The surface this binder covers is a patch of strands and loops where exposed leucines, valines and prolines lie beside several glutamates. It belongs to the PRC barrel domain of ribosome maturation factor RimM from Heliobacterium modesticaldum.

The target sequence is: PDSYYHFQLEGLSVFTEAGERLGQIEEILETGSNDVYVVRQASPPGEVLIPALKSVVLKVDLAAGTMTVRLPDGL

The binder, an antibody Fv, starts as: VH: EVQLVQSGAEVKKPGESLKISCKGSGYNFTGHPHGWVRQMPGKGLEWMGLIWPGFGMTEYSPSFQGQVTISADKSITTAYLQWSSLKASDTAMYYCARIDSEGTRTFDSWGQGTLVTVSS VL: DIVMTQTPLSSPVTLGQPASISCRSSQSLQNRFGTNFLSWLQQRPGQPPRLLIYEASNRYSGVPDRFSGSGAGTDFTLKISRVEAEDVGVYYCMQDRGLHYTFGGGTKVEIK

Structure prediction before any mutation:
């Protein structure tokens, strides 16, 4: 239920709780403890790495093609 | 400008505890991972692990898992490397370095190093 | 862990002559978009390491253009087109494909 294959997550649009779009998941980095999503957008150009922690990934909506995240005070 | 300033050199005996520090400034400390790298005398570089302070996320090299503790205090923008019981083989230079999670995705800024000497 | 093998161990070079350092990884460092996650670091005597090249071929800010990186997949090269006295030190490759990092064994560049 809260587990997803990487192909299901790649391409999702990632938004903050406030509705700000961070980009799309282009790549998922596997680590020893938690996956890390590489979220990129072209306009404006930018990249954000987001750890796949339960406290961070609030919602995955595959039908809508979105993921909602809570970012710490490092905005 | 990005700066990483490490605590001073340490001379310790086997069995003693130690916590060394790395204070970051000139950037968003919580937004980037910080790694620790060991360099034994006359040897190369070894990645020990990292902490991403904003997320509270740590990762350890398999060689160092259970051997050290990596932590941070966001309120003073400081990362730490800690031993509960030092061994003579822990004698080395220890570097902290910032991983630029928004650009290069690699160690783009390095501290000056902390020399730890463990001898009886 | 991805093993990084670096050759040669030592590269004595006449001033003004080129130097070439090889790095090989046990697994591909290239992602599905073609980016190669390989960095080159320089450590001058008595100094901390500094970043020279990231993503195999991009020079970091302030790095002279006599340094160039090339390669893809598992085979990478750092070249110094004309070695200067300030280039003495140890050079390391490092894979940064994910958030687990491994270094090559280092190559000492020295003036003969």
């Amino acid at each position: 239920p809260d587990s997803y294959y990487h192909f299901q997550l790649e391409g999702l649009s990632v938004f903050t709780e406030a509705g700000e779009r961070l980009g799309q998941i282009e790549e998922i980095l596997e680590t020893g403890s938690n996956d890390v999503y590489v979220v990129r957008q072209a306009s404006p150009p930018g990249e954000v790495l987001i750890p796949a922690l339960k406290s961070v990934v609030l919602k995955v909506d595959l039908a809508a093609g979105t993921m909602t995240v809570r970012l710490p005070d490092g905005l | 400008e990005v700066q990483l300033v490490q605590s001073g050199a340490e001379v310790k005996k086997p069995g003693e505890s130690l916590k060394i520090s790395c204070k970051g400034s000139g950037y968003n400390f919580t937004g980037h991972p910080h790694g620790w790298v060991r360099q034994m005398p006359g040897k190369g570089l070894e990645w020990m692990g990292l902490i991403w302070p904003g997320f509270g996320m740590t990762e350890y090299s398999p060689s160092f898992q259970g051997q050290v503790t990596i932590s941070a205090d966001k309120s003073i923008t400081t990362a730490y490397l800690q031993w509960s019981s030092l061994k003579a083989s822990d004698t080395a230079m220890y570097y902290c370095a910032r991983i630029d999670s928004e650009g290069t995705r690699t160690f783009d800024s390095w501290g000056q190093g902390t020399l730890v000497t463990v001898s009886s | 862990d991805i093993v990084m093998t670096q050759t040669p161990l030592s590269s004595p070079v006449t001033l003004g002559q080129p130097a070439s350092i090889s790095c090989r990884s046990s697994q591909s460092l290239q992602n599905r978009f073609g980016t190669n996650f390989l960095s080159w670091l320089q450590q001058r005597p008595g100094q901390p390491p500094r970043l020279l090249i990231y993503e195999a071929s991009n020079r970091y800010s302030g790095v002279p253009d006599r340094f160039s990186g090339s390669g893809a997949g598992t085979d990478f090269t750092l070249k110094i087109s004309r070695v200067e006295a300030e280039d003495v030190g140890v050079y390391y490759c490092m894979q940064d494909r994910g958030l687990h990092y491994t270094f090559g064994g280092g190559t000492k560049v020295e003036i003969k």

Numbering is sequential along each chain, without an antibody numbering scheme. All structures and binding effects here are computed rather than measured, and they may be mistaken.

In the starting model, VH W52, F55 and M57 gather around target P51, and VH R105 forms a salt bridge with target E47. VL R32 and R97 pair with target E10 and E27, respectively. Each variant is built on and compared with the baseline, the best design so far.

VH R105Y with VL F33H: good idea or bad idea for binding?

Bad idea; predicted binding drops sharply. Tyrosine cannot keep the salt bridge from VH R105 to target E47, and histidine is more polar than VL F33, which rests against target E26. The variant cannot be placed reliably on the target, so lost charge pairing is only a plausible cause.

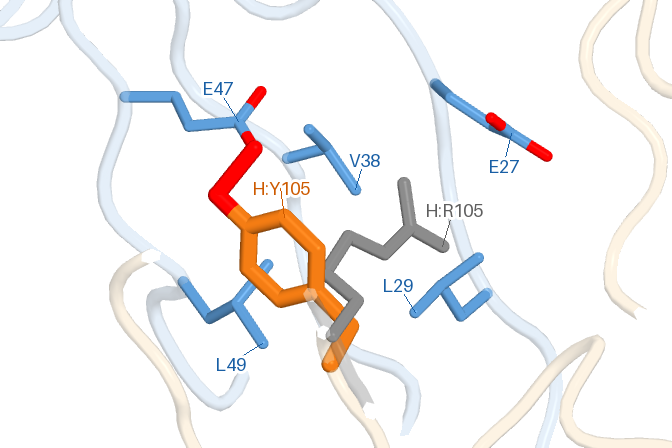
VH R105Y, with the old side chain in gray, the new one in orange, and target residues including E47 and L49 in blue. These views use one predicted model apiece and draw its polar contacts as dashes; the text counts only contacts that most of the models share.

Is the variant with VH M57Y and VL N31K/R32H a stronger or weaker binder than the baseline?

Much weaker, by prediction. In the baseline, VH M57 touches target P51, VL N31 hydrogen-bonds to target E27, and VL R32 holds target E10 and the backbone of E26. Mostly neutral histidine probably replaces that arginine poorly, but no dependable structure emerges to separate the effects.

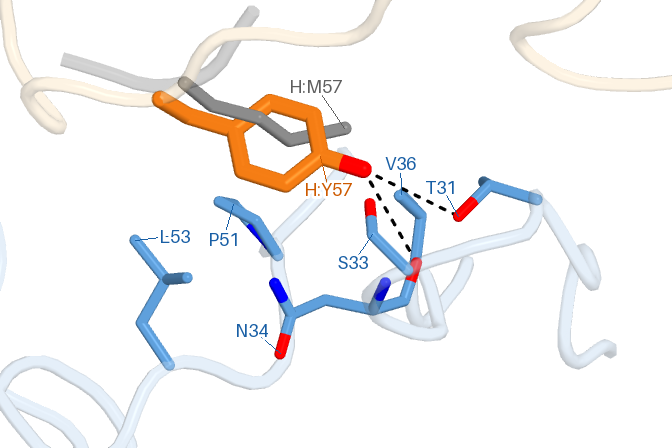
VH M57Y near target N34, V36 and P51.

What is the impact of VH G54P with VL H100A on binding strength?

Computed binding strength decreases greatly. VH G54 grazes target P72, and VL H100 leans on target T31. Proline may restrict the VH loop, while alanine removes the VL ring, though the variant's position is too uncertain to confirm either explanation.

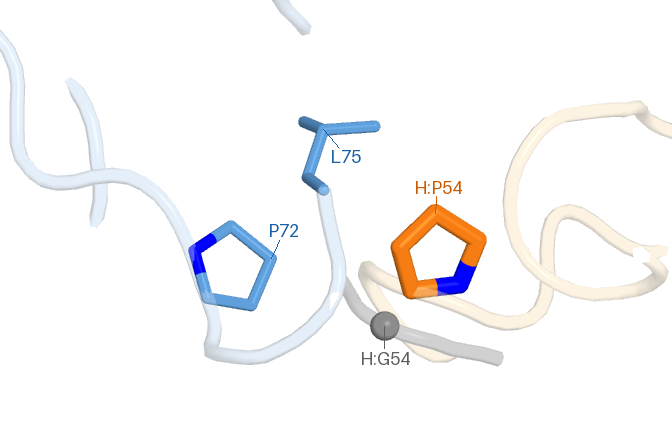
VH G54P beside target P72 and L75.

What does VH R105K with VL N31Y do to binding?

It is predicted to weaken binding severely, leaving no trustworthy arrangement of the complex. Lysine keeps the charge but may miss the geometry of arginine's salt bridge to target E47. Tyrosine may also be too bulky where VL N31 bonds to target E27.

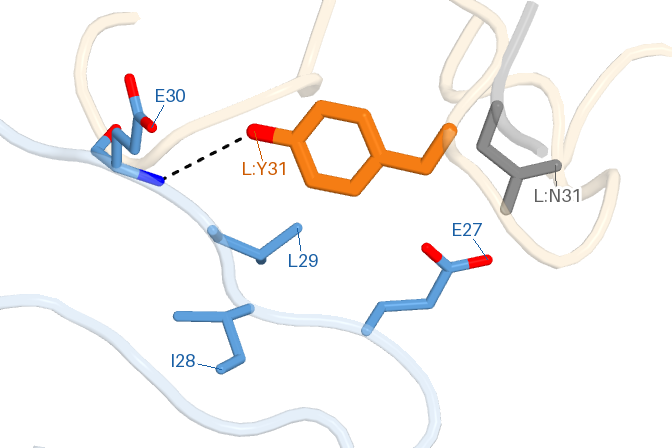
VL N31Y alongside target E27, L29 and E30.

Evaluate VH S101W with VL R97H: better binder, worse binder, or equivalent?

A far worse binder in the model. VH S101 only skims target E47 and L49, and tryptophan could crowd that space. Histidine probably gives up the salt bridge from VL R97 to target E27. Both are inferences, since the new contacts cannot be assigned.

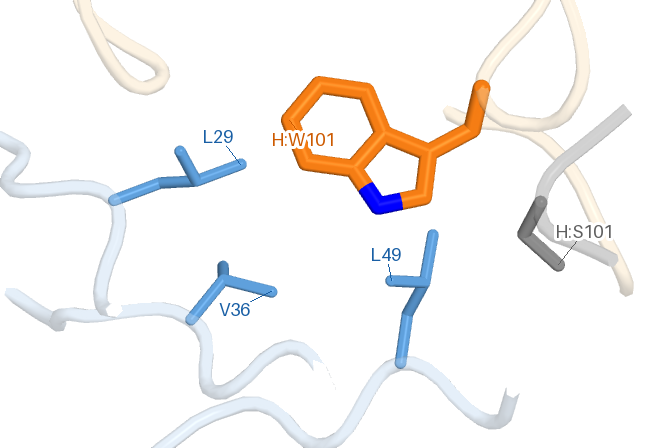
VH S101W with target L29, V36 and L49.

Would the VL R32V/R97Y variant bind the target better or worse than the baseline?

Worse, according to the prediction. VL V32 loses the salt bridge to target E10 and the hydrogen bond to the E26 backbone, while VL Y97 merely brushes target E27. VH E59 gains packing against target S33, but that apparently cannot offset removing positive charge opposite an acidic surface.

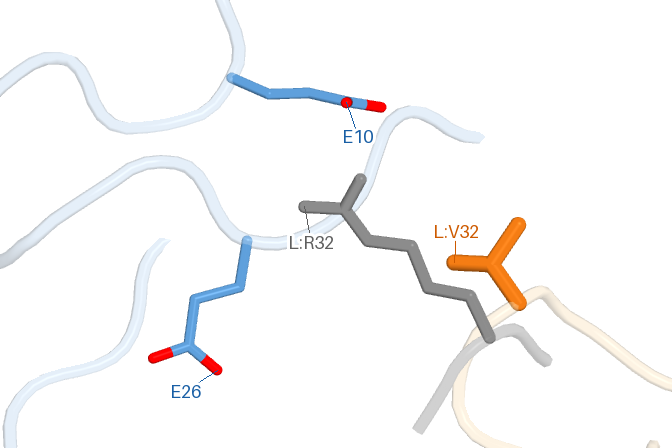
VL R32V near target E10 and E26.

VH F55T with VL L99Y: good idea or bad idea for binding?

Bad idea; modelled binding falls steeply. VH F55 nestles among target P51, V56, L71 and P72, a nonpolar patch that small, polar threonine would struggle to cover. Tyrosine may also fit poorly where VL L99 meets target T31 and V36. How this variant would sit remains unclear.

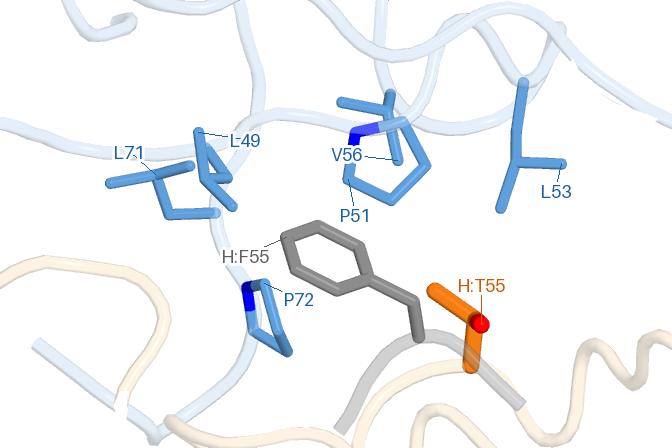
VH F55T, laid onto the earlier design's pose, among target P51, V56, L71 and P72.

Is the variant with VH N28W and VL N31K stronger or weaker than the baseline?

Weaker, as computed. VH W28 trades a hydrogen bond to the target G74 backbone for one to the D73 backbone and lies against target L71, P72 and G74. VH T30 and W52 also gain contacts. VL K31 forms a salt bridge with target E27, but VL R97 loses its own, VL R32 releases the target E26 backbone, and VH E59 stops packing against target T31. The lysine may simply displace a partner that already suited the glutamate.

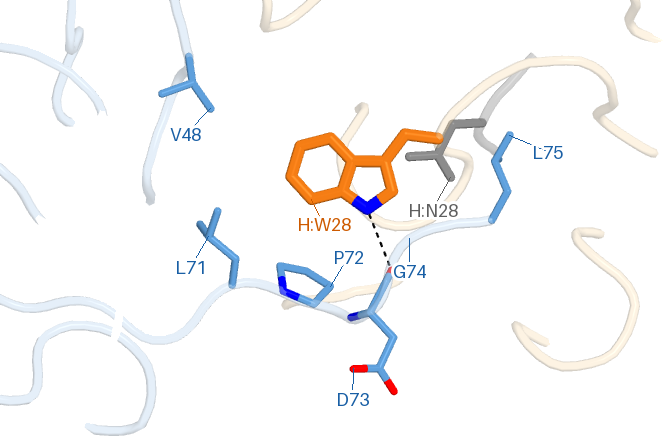
VH N28W beside target L71, P72, D73 and G74.

How does VH W52S/R105I affect binding strength?

Predicted strength decreases by a wide margin. Serine removes the broad ring that covers target L49 and P51, and isoleucine cannot pair with the charge of target E47. The model finds no convincing placement, and either loss could be responsible.

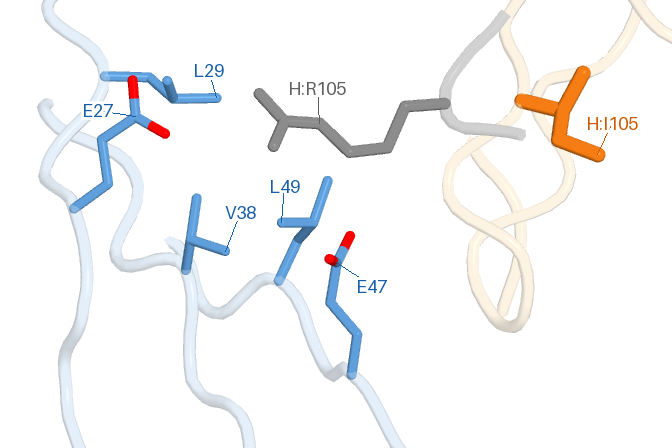
VH R105I, superimposed on the earlier design's pose, near target E47 and L49.

What does VH M57F with VL D96S do to binding?

It strengthens predicted binding, and both mutations enter the baseline. Where VH M57 reached only target P51, phenylalanine also meets N34 and V36, suggesting that a flat ring covers this surface more fully. VL position 96 has no lasting target contact before or after, although removing a negative charge could help against an acidic partner. Neither mutation is tested alone.

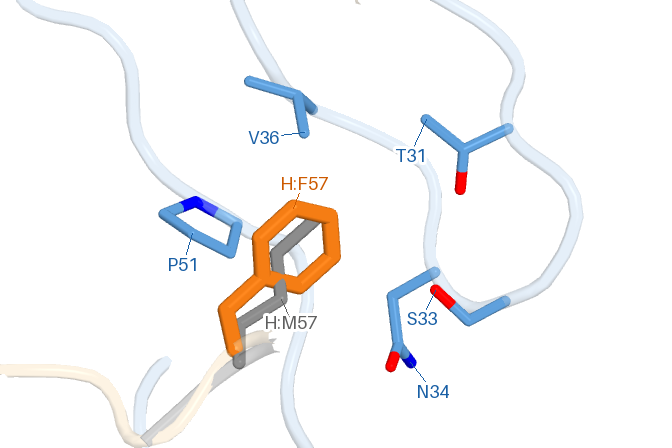
VH M57F with target N34, V36 and P51.

Evaluate VH W52H with VL F33N: better binder, worse binder, or equivalent?

A worse binder, the model suggests. VH H52 gives up tryptophan's packing against target L49 and P51 and just grazes L75. VL N33 hydrogen-bonds to target E26 in place of ring packing, and VL N31 and L99 gain contacts. Meanwhile, VH F55 loses target L53 and VH E59 loses hydrogen bonds to target G32 and S33, so the VH losses seem to outweigh the VL gains.

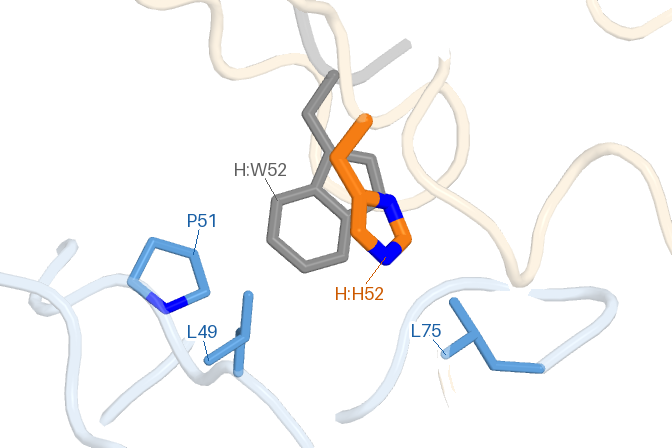
VH W52H near target L49, P51 and L75.

Would VH F55Y/S101L bind better or worse than the baseline?

Better, by prediction, and both mutations are carried forward. VH L101 settles against target L49, which serine scarcely reached, while VH R105 loses its packing there. VH Y55 keeps most of phenylalanine's contacts, apart from target L71. Leucine meeting leucine is a plausible benefit, but the tyrosine may contribute too.

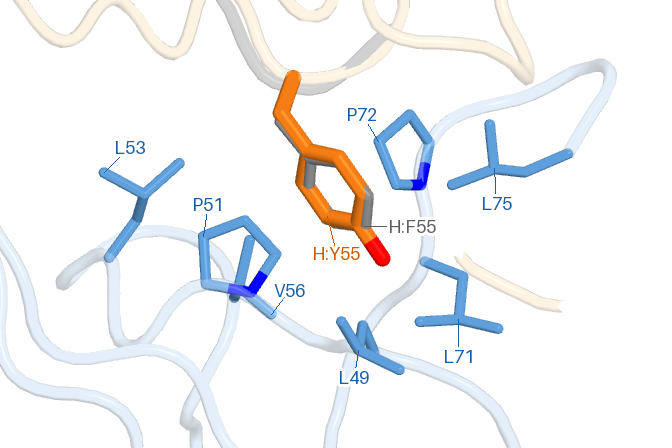
VH F55Y among target P51, L53, V56, P72 and L75.

VH Y55F/F57M: good idea or bad idea for binding?

Bad idea; computed binding drops. Both positions return to their starting residues. VH M57 keeps target P51 but loses N34 and V36, and VH F55 does not reach target L53 here. Because VH L101 and VL S96 remain, the result supports VH Y55 and F57 as a pair, without dividing the credit.

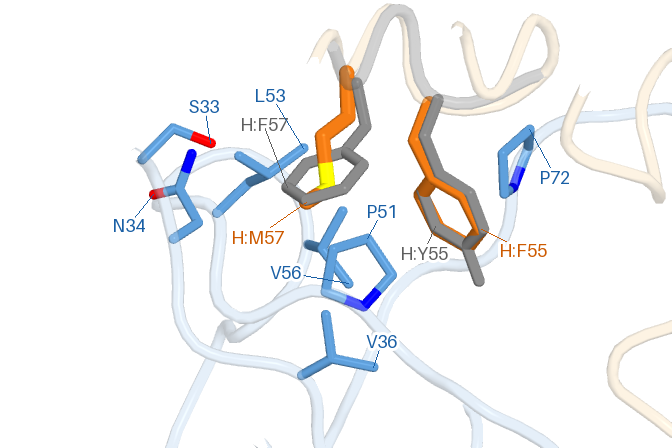
VH Y55F/F57M with target N34, V36, P51 and L53.

Is the variant with VH E102K and VL R97H stronger or weaker than the baseline?

Far weaker in the prediction. VH position 102 shifts its hydrogen bond from the backbone of target L49 to that of E47. VL H97 loses the salt bridge to target E27 and only brushes L29. VH R105 and VL N31 pick up that glutamate, but other contacts disappear, including VH F57 with target V36. Losing VL R97 is again a likely cost, though it is not isolated.

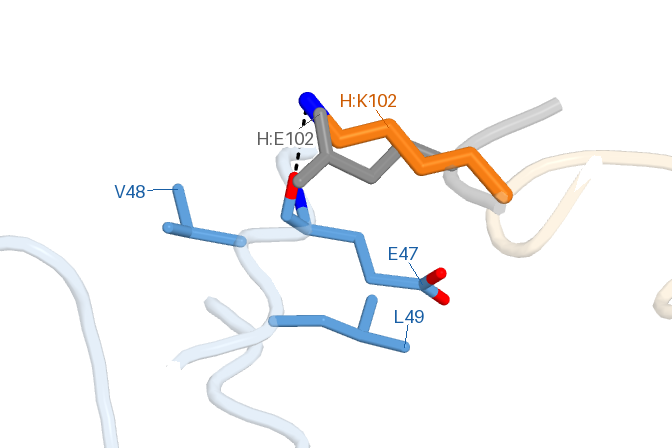
VH E102K beside target E47, V48 and L49.

What is the impact of VH W52L/E102Q/G103L on binding strength?

Modelled strength increases, and this variant becomes the baseline. VH L52 keeps target P51 but leaves L49, VH Q102 bonds to the backbone of target P45 instead of L49, and VH L103 makes no persistent contact. Nearby, VH L101 gains packing and a backbone-to-backbone hydrogen bond with target E47. VH F57 exchanges target N34 for T31, and contacts from VH Y55 to target L53 and VH T58 to target S33 lapse. A closer fit of the third VH binding loop along the target strand may explain the net gain.

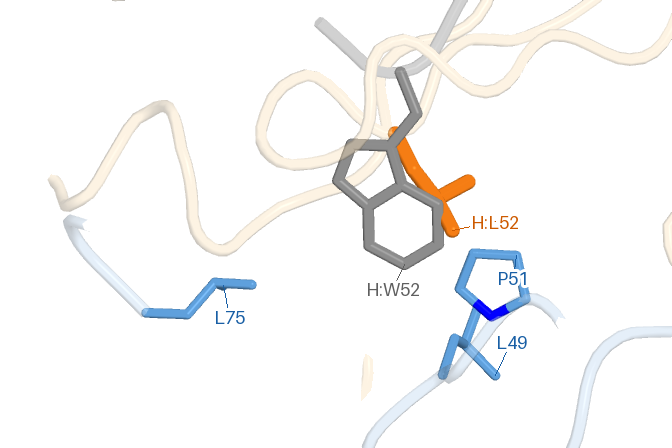
VH W52L near target L49, P51 and L75.

What does VL R32K/G98T do to binding?

Nothing notable; predicted binding holds steady, and the baseline stays. VL K32 preserves the salt bridge to target E10 while losing the hydrogen bond to the E26 backbone. VL T98 gives up only a faint touch on target L29. Positive charge thus seems to be what matters at VL position 32.

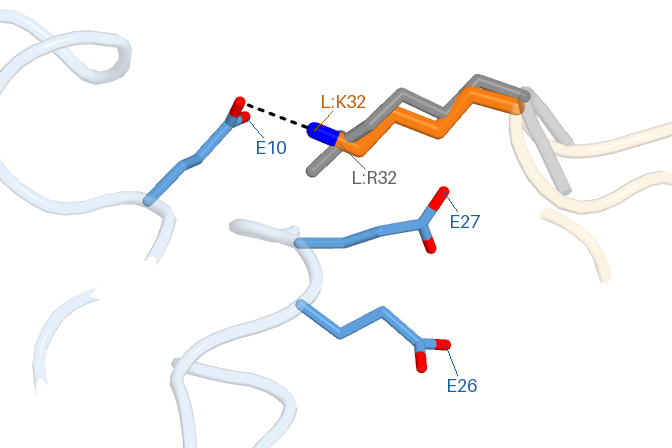
VL R32K with target E10, E26 and E27.

Evaluate VH G54A/L101T: better binder, worse binder, or equivalent?

About equivalent, as modelled, so neither mutation is kept. VH A54 adds packing against target P72 and L75. VH T101 retains the backbone hydrogen bond with target E47 but loses leucine's packing against E47 and L49. The gain and loss may cancel, or both may be small.

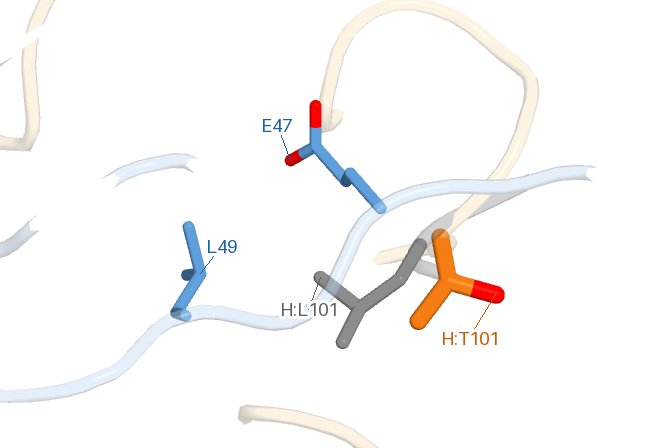
VH L101T beside target E47 and L49.

The best design overall carries VH W52L/F55Y/M57F/S101L/E102Q/G103L and VL D96S. It is predicted to bind far better than the starting design, with a confidently modelled interface.

Its sequence is: VH: EVQLVQSGAEVKKPGESLKISCKGSGYNFTGHPHGWVRQMPGKGLEWMGLILPGYGFTEYSPSFQGQVTISADKSITTAYLQWSSLKASDTAMYYCARIDLQLTRTFDSWGQGTLVTVSS VL: DIVMTQTPLSSPVTLGQPASISCRSSQSLQNRFGTNFLSWLQQRPGQPPRLLIYEASNRYSGVPDRFSGSGAGTDFTLKISRVEAEDVGVYYCMQSRGLHYTFGGGTKVEIK

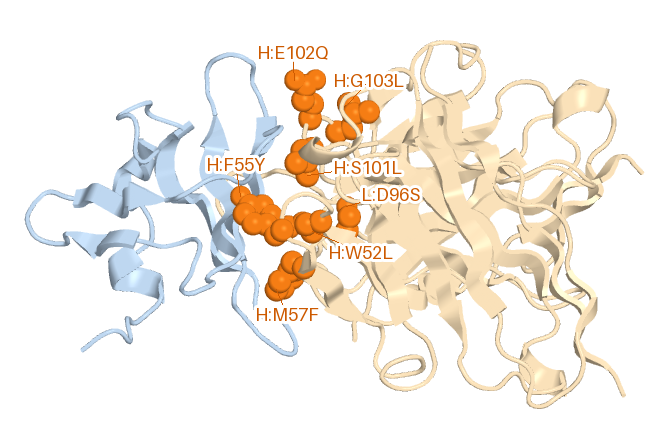
The whole final complex, with the target in pale blue, the binder in pale orange, and side chains that differ from the start as orange spheres.

What, then, does this target want from a binder?

The predictions favor broad nonpolar coverage around target P51. That means aromatic rings at VH positions 55 and 57, with tyrosine reaching target V56, P72 and L75 and phenylalanine reaching T31 and V36. VH position 52 appears to need a hydrophobic side chain, though leucine can serve as well as a ring. Along target E47 and L49, the favored design combines backbone hydrogen bonding with packing from VH L101, while VL L99 covers target L29 and V36.

They also favor positive charges opposite the glutamates: VH R105 for target E47, VL R97 for target E27, and arginine or lysine at VL position 32 for target E10. Variants that remove those charges, or put smaller polar residues at VH position 52 or 55, consistently fare worse, although every such change comes with another mutation. The predictions also caution against adding contacts at the expense of an existing salt bridge.